What a nanobody needs to hold a helix-and-strand patch on RsmG

The target is ribosomal RNA small subunit methyltransferase G (RsmG) from Clostridia, an enzyme that methylates a guanine in the RNA of the small ribosomal subunit. The binder is a nanobody, a single antibody domain that meets its target mainly through three loops, CDR1, CDR2 and CDR3. Structures and binding effects alike are computed by a model here, not measured in a lab, so whether any of these designs really binds is unknown.

Target sequence: MNFKEKIKNITENYGFNLNNSQIELFERYYEDLIETNKIHNLTTITEENDVIFKHFLDSILPVKLFKDNLKIIDIGCGAGFPSIPLKIINNTLNITAIDSVNKKIDFVSTEIKKLGISSGFDAIHTRIEDLAKNSTYREQFDYVISRALAKIRTNIEYSAPFLKQNGLIICYKGNNYLEELSESENALKGLNCKVIDIKEYYISEIDAKRYIIIIKKIGKTPNKYPRSGNKPRLSPL

Starting nanobody sequence: QVQLQESGGGLVQPGGSLRLSCAASGSISNLIFMGWYRQPPGKQREWVATILRSGTLVYADSVKGRFAISRDNAKNTVYLQMNDLKPEDTAVYYCNAFLGSRNSWGQGTQVTVSS

In silico complex, binder last:
Amino acid sequence: MNFKEKIKNITENYGFNLNNSQIELFERYYEDLIETNKIHNLTTITEENDVIFKHFLDSILPVKLFKDNLKIIDIGCGAGFPSIPLKIINNTLNITAIDSVNKKIDFVSTEIKKLGISSGFDAIHTRIEDLAKNSTYREQFDYVISRALAKIRTNIEYSAPFLKQNGLIICYKGNNYLEELSESENALKGLNCKVIDIKEYYISEIDAKRYIIIIKKIGKTPNKYPRSGNKPRLSPL
Amino acid sequence: QVQLQESGGGLVQPGGSLRLSCAASGSISNLIFMGWYRQPPGKQREWVATILRSGTLVYADSVKGRFAISRDNAKNTVYLQMNDLKPEDTAVYYCNAFLGSRNSWGQGTQVTVSS
């Protein structure tokens, strides 16, 4: 089976009905990712089936949570996950993708232009804590999304400052989410956030359970957050 | 505020069974999950099993295939059926409930597996 047939068949098993344009965008994204990864170490996941399951499908599983025209920030976007796959599926999303690693942002910036999805999609080379204090970005987003960023307690501190009141943090998590939640009570309280749902997905071909932790901002974020000097990672709340 | 009451602990021989109950009362409308932790003698509290609002069941590797968590929504009660009990299952078993901000804990029930 060629790539286009694979991704079409795989995603259909999970309730997606990708059109030919979307399928072509995923194929081009895959090809560009693998080619650039020969020069830059963007991802350790390079086998075709693994990319389809662990990057592309994994990113889009929760797409029903994403209403049209949402303003979203992807913190620690890496090579564009989950934001590029989400944008392919729902081109109405307004995405700001940020990462502190210049080579990853260079790839994302170039890729969104190559794919023709750069309208409503910005990539910024920045530290999270620096951008979160910039009034152009602080408290401006409907959703903050992240995958493989940090434990939930740290993620809350990085995310809440970007959210509008009642905005959502959407955390892509694996099997350790319950342990991470057990450590997150101080962060939830201090950042005025509350978990409102946990969405659950199973990718049977790789025997992988995936969890989306949905956290609502229920009060104002104190101006001191996120703390500077990498404190959210080094001395989490 | 949520209040949790465990029951069903006791002394049992290796290979035996016990069923723990945890009745939840109070403000439970926003319940995300309930579950069980245990604290073995001289050790830290460790996770055992969780039942999500969706009904999804999640188990620690050490108890898979031997323990079964279930829920009676009408009674707001969660159960832990413990089969094929081993001496290393000896612990105080705590029920927890998470409503999205913090966990509520029961007082615990002692399970002792001894020959």
């Amino acid at each position: 089976m060629n790539f286009k047939e694979k991704i079409k068949n795989i995603t259909e098993n999970y309730g997606f009905n990708l059109n030919n344009s979307q399928i072509e965008l995923f194929e081009r994204y895959y090809e560009d990712l693998i080619e650039t990864n020969k020069i830059h170490n963007l991802t350790t996941i390079t086998e075709e089936n693994d990319v389809i399951f662990k990057h592309f499908l994994d990113s889009i599983l929760p797409v029903k949570l994403f209403k049209d025209n949402l303003k979203i920030i992807d913190i620690g976007c890496g090579a564009g996950f989950p934001s590029i796959p989400l944008k392919i599926i729902n081109n109405t999303l307004n995405i700001t993708a940020i990462d502190s690693v210049n080579k990853k942002i260079d790839f994302v910036s170039t890729e969104i232009k190559k794919l023709g999805i750069s309208s409503g999609f910005d990539a910024i080379h920045t530290r999270i804590e620096d951008l979160a204090k910039n009034s152009t970005y602080r408290e401006q987003f409907d959703y903050v999304i992240s995958r493989a960023l940090a434990k939930i307690r740290t993620n809350i501190e990085y995310s809440a400052p970007f959210l509008k009141q009642n905005g959502l943090i959407i955390c892509y998590k694996g099997n350790n989410y319950l342990e991470e939640l057990s450590e997150s009570e101080n962060a939830l309280k201090g950042l005025n956030c509350k978990v409102i749902d946990i969405k659950e997905y199973y990718i049977s071909e790789i025997d992988a359970k995936r969890y989306i932790i949905i956290i609502k901002k229920i009060g104002k974020t104190p101006n001191k957050y996120p703390r500077s000097g990498n404190k959210p990672r080094l001395s989490p709340l | 505020q949520v209040q949790l009451q465990e029951s069903g602990g006791g002394l049992v021989q290796p290979g035996g069974s016990l069923r723990l109950s945890c009745a939840a009362s109070g403000s439970i409308s926003n319940l995300i999950f309930m579950g069980w932790y245990r604290q073995p003698p001289g050790k830290q509290r460790e996770w055992v099993a969780t039942i999500l609002r969706s009904g999804t069941l999640v188990y620690a590797d050490s108890v898979k295939g031997r323990f079964a968590i279930s829920r009676d929504n009408a009674k707001n009660t969660v159960y832990l059926q413990m089969n094929d009990l081993k001496p290393e299952d000896t612990a105080v078993y705590y029920c927890n409930a998470f409503l999205g901000s913090r966990n509520s804990w029961g007082q615990g029930t002692q399970v002792t597996v001894s020959s």

Residues are numbered sequentially along each chain, not by an antibody scheme. The site on the target combines a helix, running from Tyr177 to Lys189, with neighbouring strands that include Cys193 to Ile198, Glu200, Lys209 and Tyr211. Its character is mixed. Leu178, Leu181, Val195, Ile196 and Ile198 offer greasy surface, while Glu185, Asp197 and Glu200 bring negative charge and Lys189, Lys194 and Lys209 bring positive charge.

In the starting model, the nanobody's CDR1 lays Ile32 and Phe33 on the greasy part. In CDR2, Arg53 hydrogen-bonds to the backbone of the target's Ile196 and pairs with Asp197, while Ser54 and Thr56 hydrogen-bond to Glu200. In CDR3, Phe98 rests on Val195, Gly100 shares a backbone-to-backbone hydrogen bond with Val195, and Asn103 hydrogen-bonds to Glu185. This is the first baseline.

Does Leu52Lys + Ser101Tyr leave the predicted affinity of the binder intact? Leu52, in CDR2, rests against the target's Glu200, and Ser101, in CDR3, only grazes Glu185, Leu188, Cys193 and Lys194. No, predicted affinity drops sharply, and the baseline stays. The model can't place either new side chain with confidence, so the contacts don't explain the loss. Lysine's charge might have been expected to suit Glu200, but that isn't enough to rescue the pair, and nothing here says which swap does the damage.

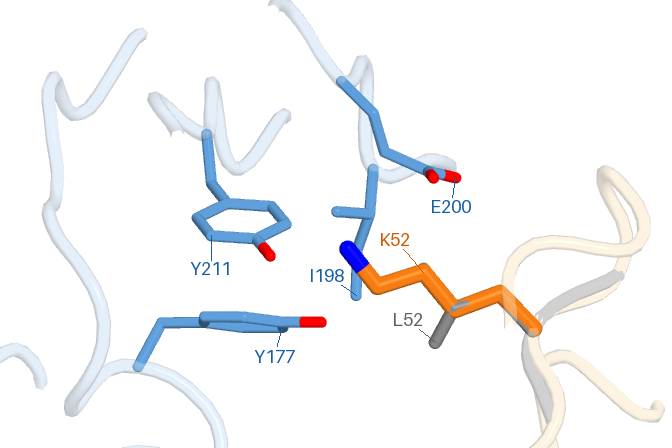
Leu52Lys in orange, laid onto the earlier design's pose with the old leucine in gray, near the target's Tyr177, Ile198, Glu200 and Tyr211 in blue. Only one of the repeated predictions is pictured each time, with dashes for its possible hydrogen bonds; the discussion ignores those that don't recur across predictions.

Could Leu99Lys boost the binder's predicted avidity for the target? Leu99 sits in CDR3 and makes only slight contact with the target's Lys194 and Val195. No, it likely reduces binding, by a plain margin, so the baseline is unchanged. Lys99 grazes the same two residues, and the framework-side Val58 of CDR2 no longer rests on Leu178. A likely reason is charge: the swap brings a second positive group towards Lys194, where like repels like.

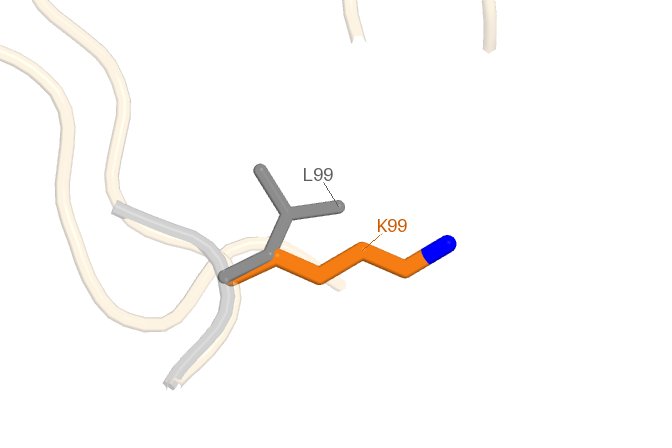
Leu99Lys in CDR3, with no target residue close enough to be drawn.

Would you keep the Thr56Arg variant or drop it? Thr56, in CDR2, both hydrogen-bonds to the target's Glu200 and rests against it. Drop it; predicted binding suffers badly, and the baseline carries on. No trustworthy position emerges for the arginine. On charge alone it should like Glu200, so the result suggests that attraction by itself doesn't replace a small polar side chain that already fits.

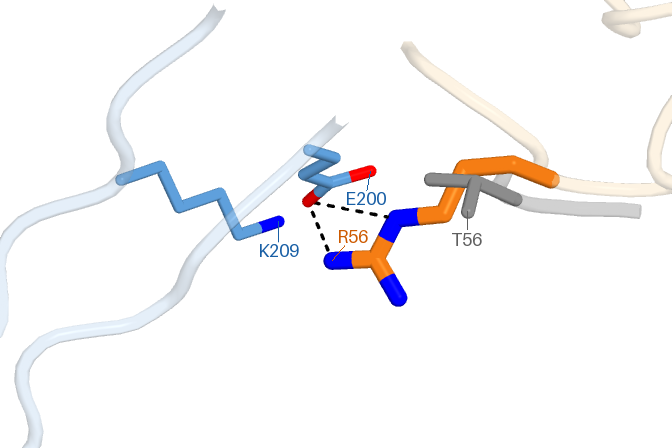
Thr56Arg in CDR2, with the target's Glu200 and Lys209.

Would the Ile32Phe + Phe33Tyr variant hurt the binder's predicted grip on the target? Both residues are in CDR1. Ile32 covers Val195, Ile196 and Ile198, and Phe33 covers Leu178 and Ile198. Yes, it is expected to weaken binding a great deal, and the baseline holds. Phe32 keeps all of the old contacts and adds Asp197, but Tyr33 reaches only Leu178. Elsewhere, Arg53 loses its hydrogen bond to the backbone of Ile196, and Thr56 no longer rests on Glu200. The bulkier ring at 32 may disturb its neighbours, though with two swaps made together that remains a guess.

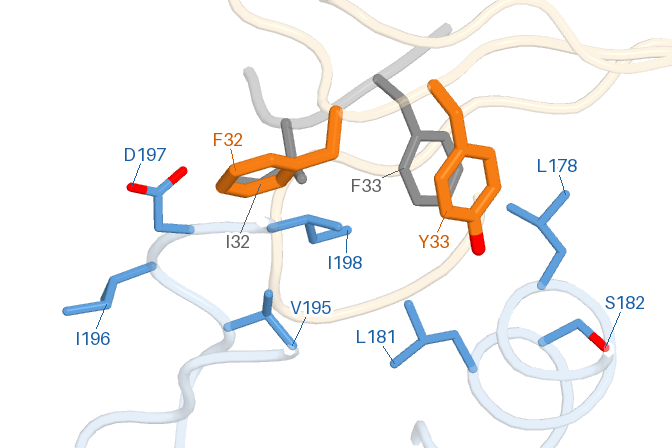
Ile32Phe and Phe33Tyr in CDR1, with the target's Leu178, Leu181, Ser182, Val195, Ile196, Asp197 and Ile198.

Does Phe33Leu leave the predicted affinity of the binder intact? This swap tests position 33 alone, where the phenylalanine rests on the target's Leu178 and Ile198. No, predicted affinity falls steeply, and the baseline remains. Leu33 makes only glancing contact with those same two residues. Leu52 now reaches Ile198 and Ser101 reaches Lys194, but these gains don't make up for the loss. The likely reason is size: leucine is greasy too, but it has no broad ring to cover the surface.

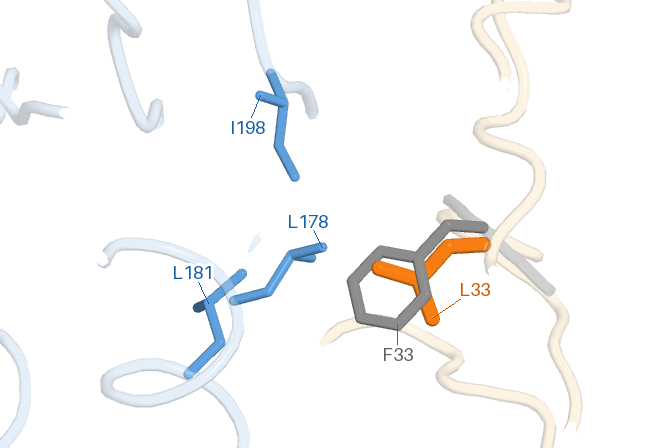
Phe33Leu in CDR1, with the target's Leu178, Leu181 and Ile198.

Could Ile32Pro boost the binder's predicted avidity for the target? Ile32 is the CDR1 residue that covers Val195, Ile196 and Ile198. No, it likely reduces binding, and by a lot, so the baseline stays put. The proline has no reliable placement in the model. Proline is rigid as well as smaller than isoleucine, so it may unsettle the loop, but the contacts can't confirm that.

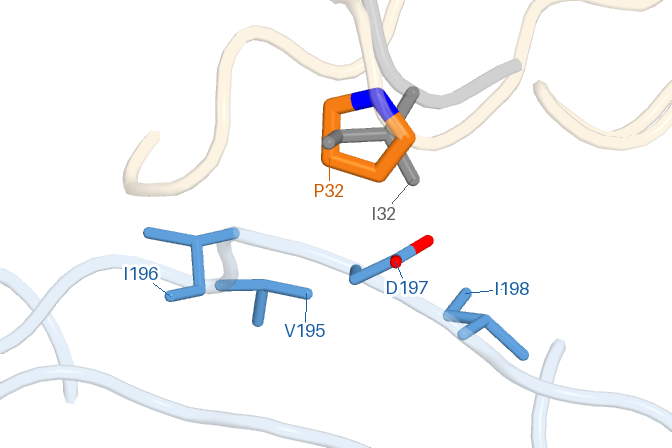
Ile32Pro in CDR1, with the target's Val195, Ile196, Asp197 and Ile198.

Would you keep the Leu52Lys + Gly100Leu variant or drop it? Leu52 rests on the target's Glu200, and Gly100, in CDR3, shares its backbone-to-backbone hydrogen bond with Val195. Drop it; predicted binding suffers heavily, and the baseline is kept. Neither new residue is placed with any certainty. One possible cause is that a leucine side chain crowds a spot where glycine, having none, lets the two backbones come close. Still, Leu52Lys is again part of a losing pair, and the two effects can't be separated.

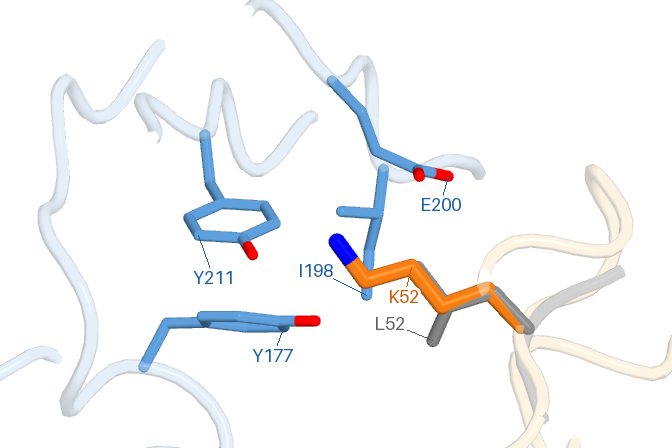
Leu52Lys in CDR2, laid onto the earlier design's pose, with the target's Tyr177, Ile198, Glu200 and Tyr211.

Would the Phe33Trp + Ser101Gly variant hurt the binder's predicted grip on the target? Phe33 rests on Leu178 and Ile198, while Ser101 merely brushes Glu185, Leu188, Cys193 and Lys194. Yes, it is predicted to weaken binding severely, leaving the baseline in place. The model is unsure where either new residue goes, so no contact accounts for the drop. Tryptophan is larger than phenylalanine and may not fit the same space, but glycine's added flexibility in CDR3 could matter as well.

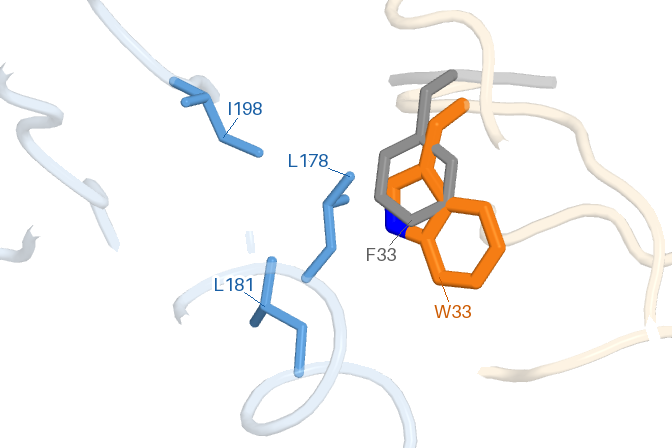
Phe33Trp in CDR1, with the target's Leu178, Leu181 and Ile198.

Does Asn103Phe leave the predicted affinity of the binder intact? Asn103, near the end of CDR3, hydrogen-bonds to the target's Glu185 through both its side chain and its backbone. No, predicted affinity actually increases, by a plain margin, and this variant becomes the new baseline. Phe103 gives up the side-chain hydrogen bond but keeps the backbone one, and it now rests on Leu181, Ser182 and Glu185. The binder's Phe98 also reaches Leu181. The likely gain is greasy contact with the helix, worth more here than one polar side-chain bond.

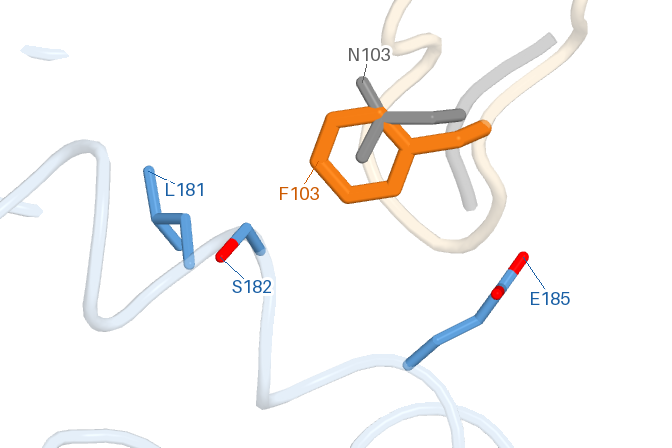
Asn103Phe in CDR3, with the target's Leu181, Ser182 and Glu185.

Could Ile32Val boost the binder's predicted avidity for the target? On the new baseline, Ile32 still covers Val195, Ile196 and Ile198. No, it likely reduces binding, and the fall is large, so the Phe103 baseline stays. Val32 touches only Ile198. Trp47, in the framework, picks up Leu178 while Val58 lets go of it. Valine is just one carbon shorter than isoleucine, which suggests that the reach of this side chain matters.

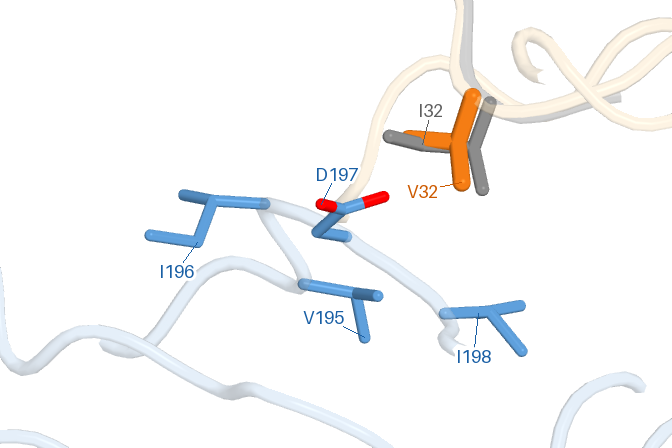
Ile32Val in CDR1, with the target's Val195, Ile196, Asp197 and Ile198.

Would you keep the Ser101Val variant or drop it? Ser101 barely meets the target's Glu185, Leu188, Cys193 and Lys194. Either way; predicted binding doesn't shift noticeably, and the baseline isn't replaced. Val101 does settle against Lys189 and Lys194, and Trp47 gains Leu178. Against that, Ile32 loses Val195, Val58 loses Leu178 and Phe98 loses Leu188. Gains and losses may simply cancel.

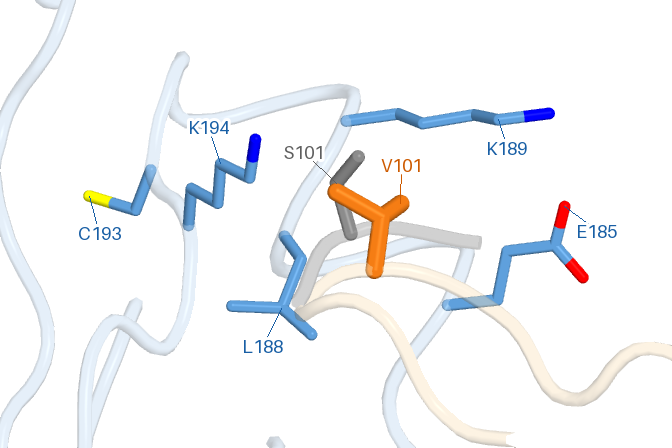
Ser101Val in CDR3, with the target's Glu185, Leu188, Lys189, Cys193 and Lys194.

Would the Phe33Leu + Leu99Asp variant hurt the binder's predicted grip on the target? Phe33 rests on Leu178 and Ile198, and Leu99 lightly touches Lys194 and Val195. No, it is predicted to improve it, by a plain margin, and the pair is carried forward as the new baseline. Leu33 rests on Leu178, Asp99 grazes Lys194, and Trp47 now reaches Leu178. Yet Thr50 loses Leu178, and both Ser54 and Thr56 lose their hydrogen bonds to Glu200, so the contacts don't plainly explain the gain. Aspartate's negative charge suits nearby Lys194 and may help. Phe33Leu alone did badly, but on an earlier baseline without Phe103, so the credit can't be divided.

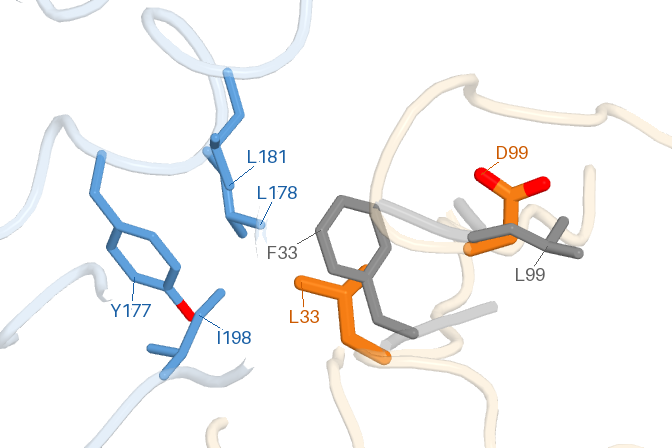
Phe33Leu and Leu99Asp, with the target's Tyr177, Leu178, Leu181 and Ile198.

Does Ser101Val leave the predicted affinity of the binder intact, now that Leu33 and Asp99 are in place? Here Ser101 again has only faint contact with the target, at Glu185, Leu188 and Lys194. No, predicted affinity actually increases, plainly, and the variant becomes the baseline. Val101 rests on Lys189 and Lys194, as it did before, and the neighbouring Arg102 gains a salt bridge with Glu185. Phe103 loses its backbone hydrogen bond to Glu185. The new charge pair may be what tips the balance, since the same swap brought no clear change on the previous background.

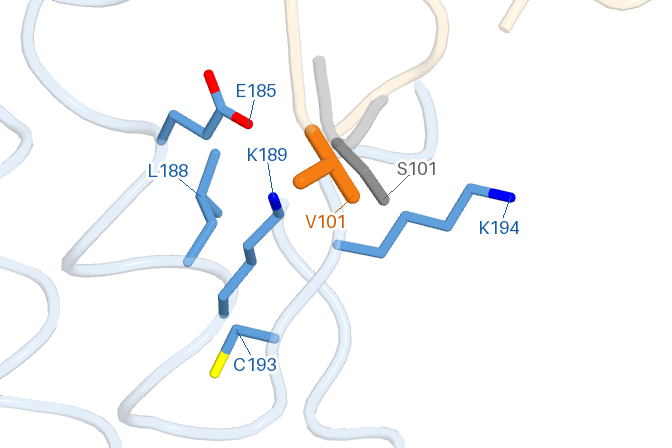
Ser101Val in CDR3, with the target's Glu185, Leu188, Lys189, Cys193 and Lys194.

Could Val58Thr + Arg102Asn boost the binder's predicted avidity for the target? Val58, at the end of CDR2, rests on Lys209. Arg102, in CDR3, pairs with Glu185 but also lies close to Lys189, a like charge. No, predicted binding likely stays level, and the baseline is kept. Thr58 has only loose contact with Glu200, Lys209 and Tyr211. Asn102 still rests on Glu185 and hydrogen-bonds to Lys189. Losing the salt bridge may be offset by losing the repulsion, though the two swaps aren't tested apart.

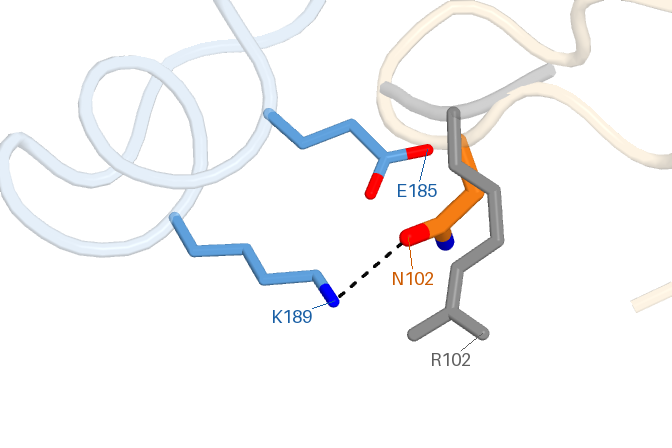
Arg102Asn in CDR3, with the target's Glu185 and Lys189.

Would you keep the Phe98Tyr variant or drop it? Phe98, in CDR3, rests on the target's Leu181 and Val195. Either way; predicted binding doesn't shift to speak of, so the baseline stands. Tyr98 rests on the same two residues. The aromatic ring is probably what counts, with the extra hydroxyl neither helping nor harming much.

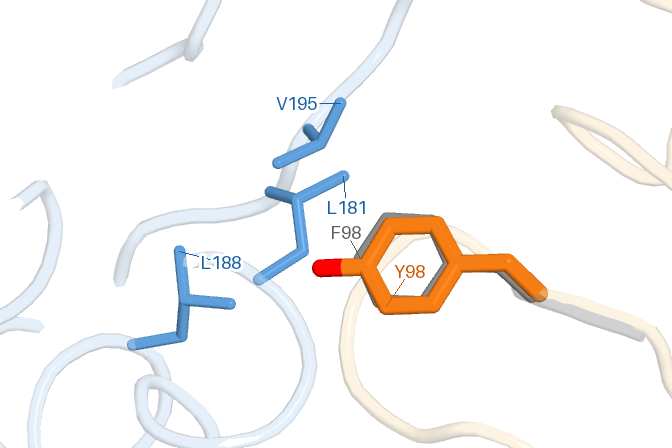
Phe98Tyr in CDR3, with the target's Leu181, Leu188 and Val195.

Would the Arg102Pro variant hurt the binder's predicted grip on the target? Arg102 rests on Glu185 and forms a salt bridge with it, close to Lys189. Yes, it is expected to weaken binding greatly, and the baseline is untouched. The model gives the proline no dependable position. Unlike arginine or asparagine, proline has no polar side-chain group to offer these charged neighbours, which may be part of the cost.

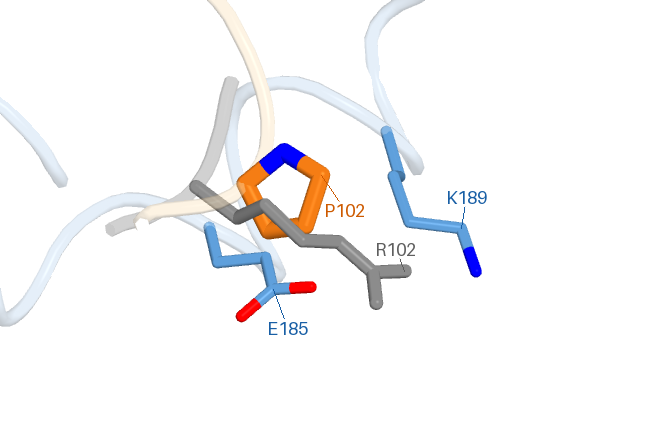
Arg102Pro in CDR3, with the target's Glu185 and Lys189.

The best design overall is therefore the last baseline, which carries Phe33Leu, Leu99Asp, Ser101Val and Asn103Phe. Its predicted binding is far better than the starting nanobody's, and the model is confident of its interface.

Final nanobody sequence: QVQLQESGGGLVQPGGSLRLSCAASGSISNLILMGWYRQPPGKQREWVATILRSGTLVYADSVKGRFAISRDNAKNTVYLQMNDLKPEDTAVYYCNAFDGVRFSWGQGTQVTVSS

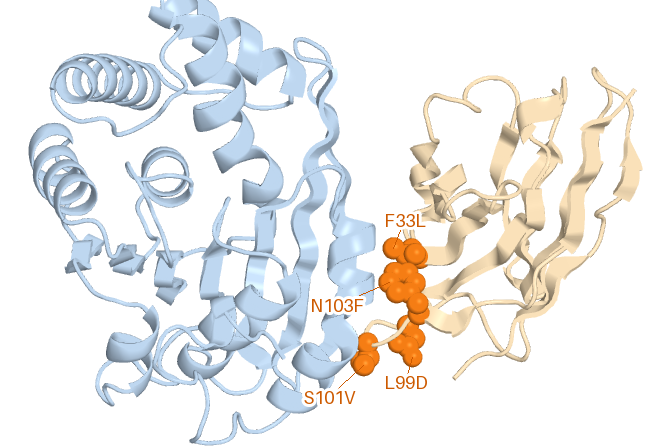
The whole final complex, with the target in pale blue, the binder in pale orange and the side chains that differ from the start as orange spheres.

What does this target want from a binder? The predictions favor a greasy centre with polar and charged contacts around it. At position 32 they favor isoleucine, resting on Val195, Ile196 and Ile198: valine and proline each cost a great deal, and phenylalanine failed as part of a pair. Position 33 also faces greasy surface, at Leu178, but its best side chain depends on context. Leucine lost alone on the starting design and won later beside Asp99, while tyrosine and tryptophan appeared only in losing pairs.

In CDR3, an aromatic residue at 98 suits Leu181 and Val195, with phenylalanine and tyrosine about equal. Phenylalanine at 103 is favored over asparagine for its contact with the helix. Valine at 101 is neutral or helpful, depending on its surroundings. At 102, a polar side chain that can engage Glu185 or Lys189 looks safe, and proline is one to avoid. Near Lys194, lysine at 99 is disfavored, while aspartate belongs to a winning pair.

In CDR2, the predictions favor keeping the small, polar Thr56 by Glu200 rather than arginine. Leu52 and Gly100 are best left alone, with some doubt, because their replacements were tried only in losing pairs. Arg53 was never varied, but its hydrogen bond to the backbone of Ile196 persists in the final model, which makes it a sensible residue to preserve.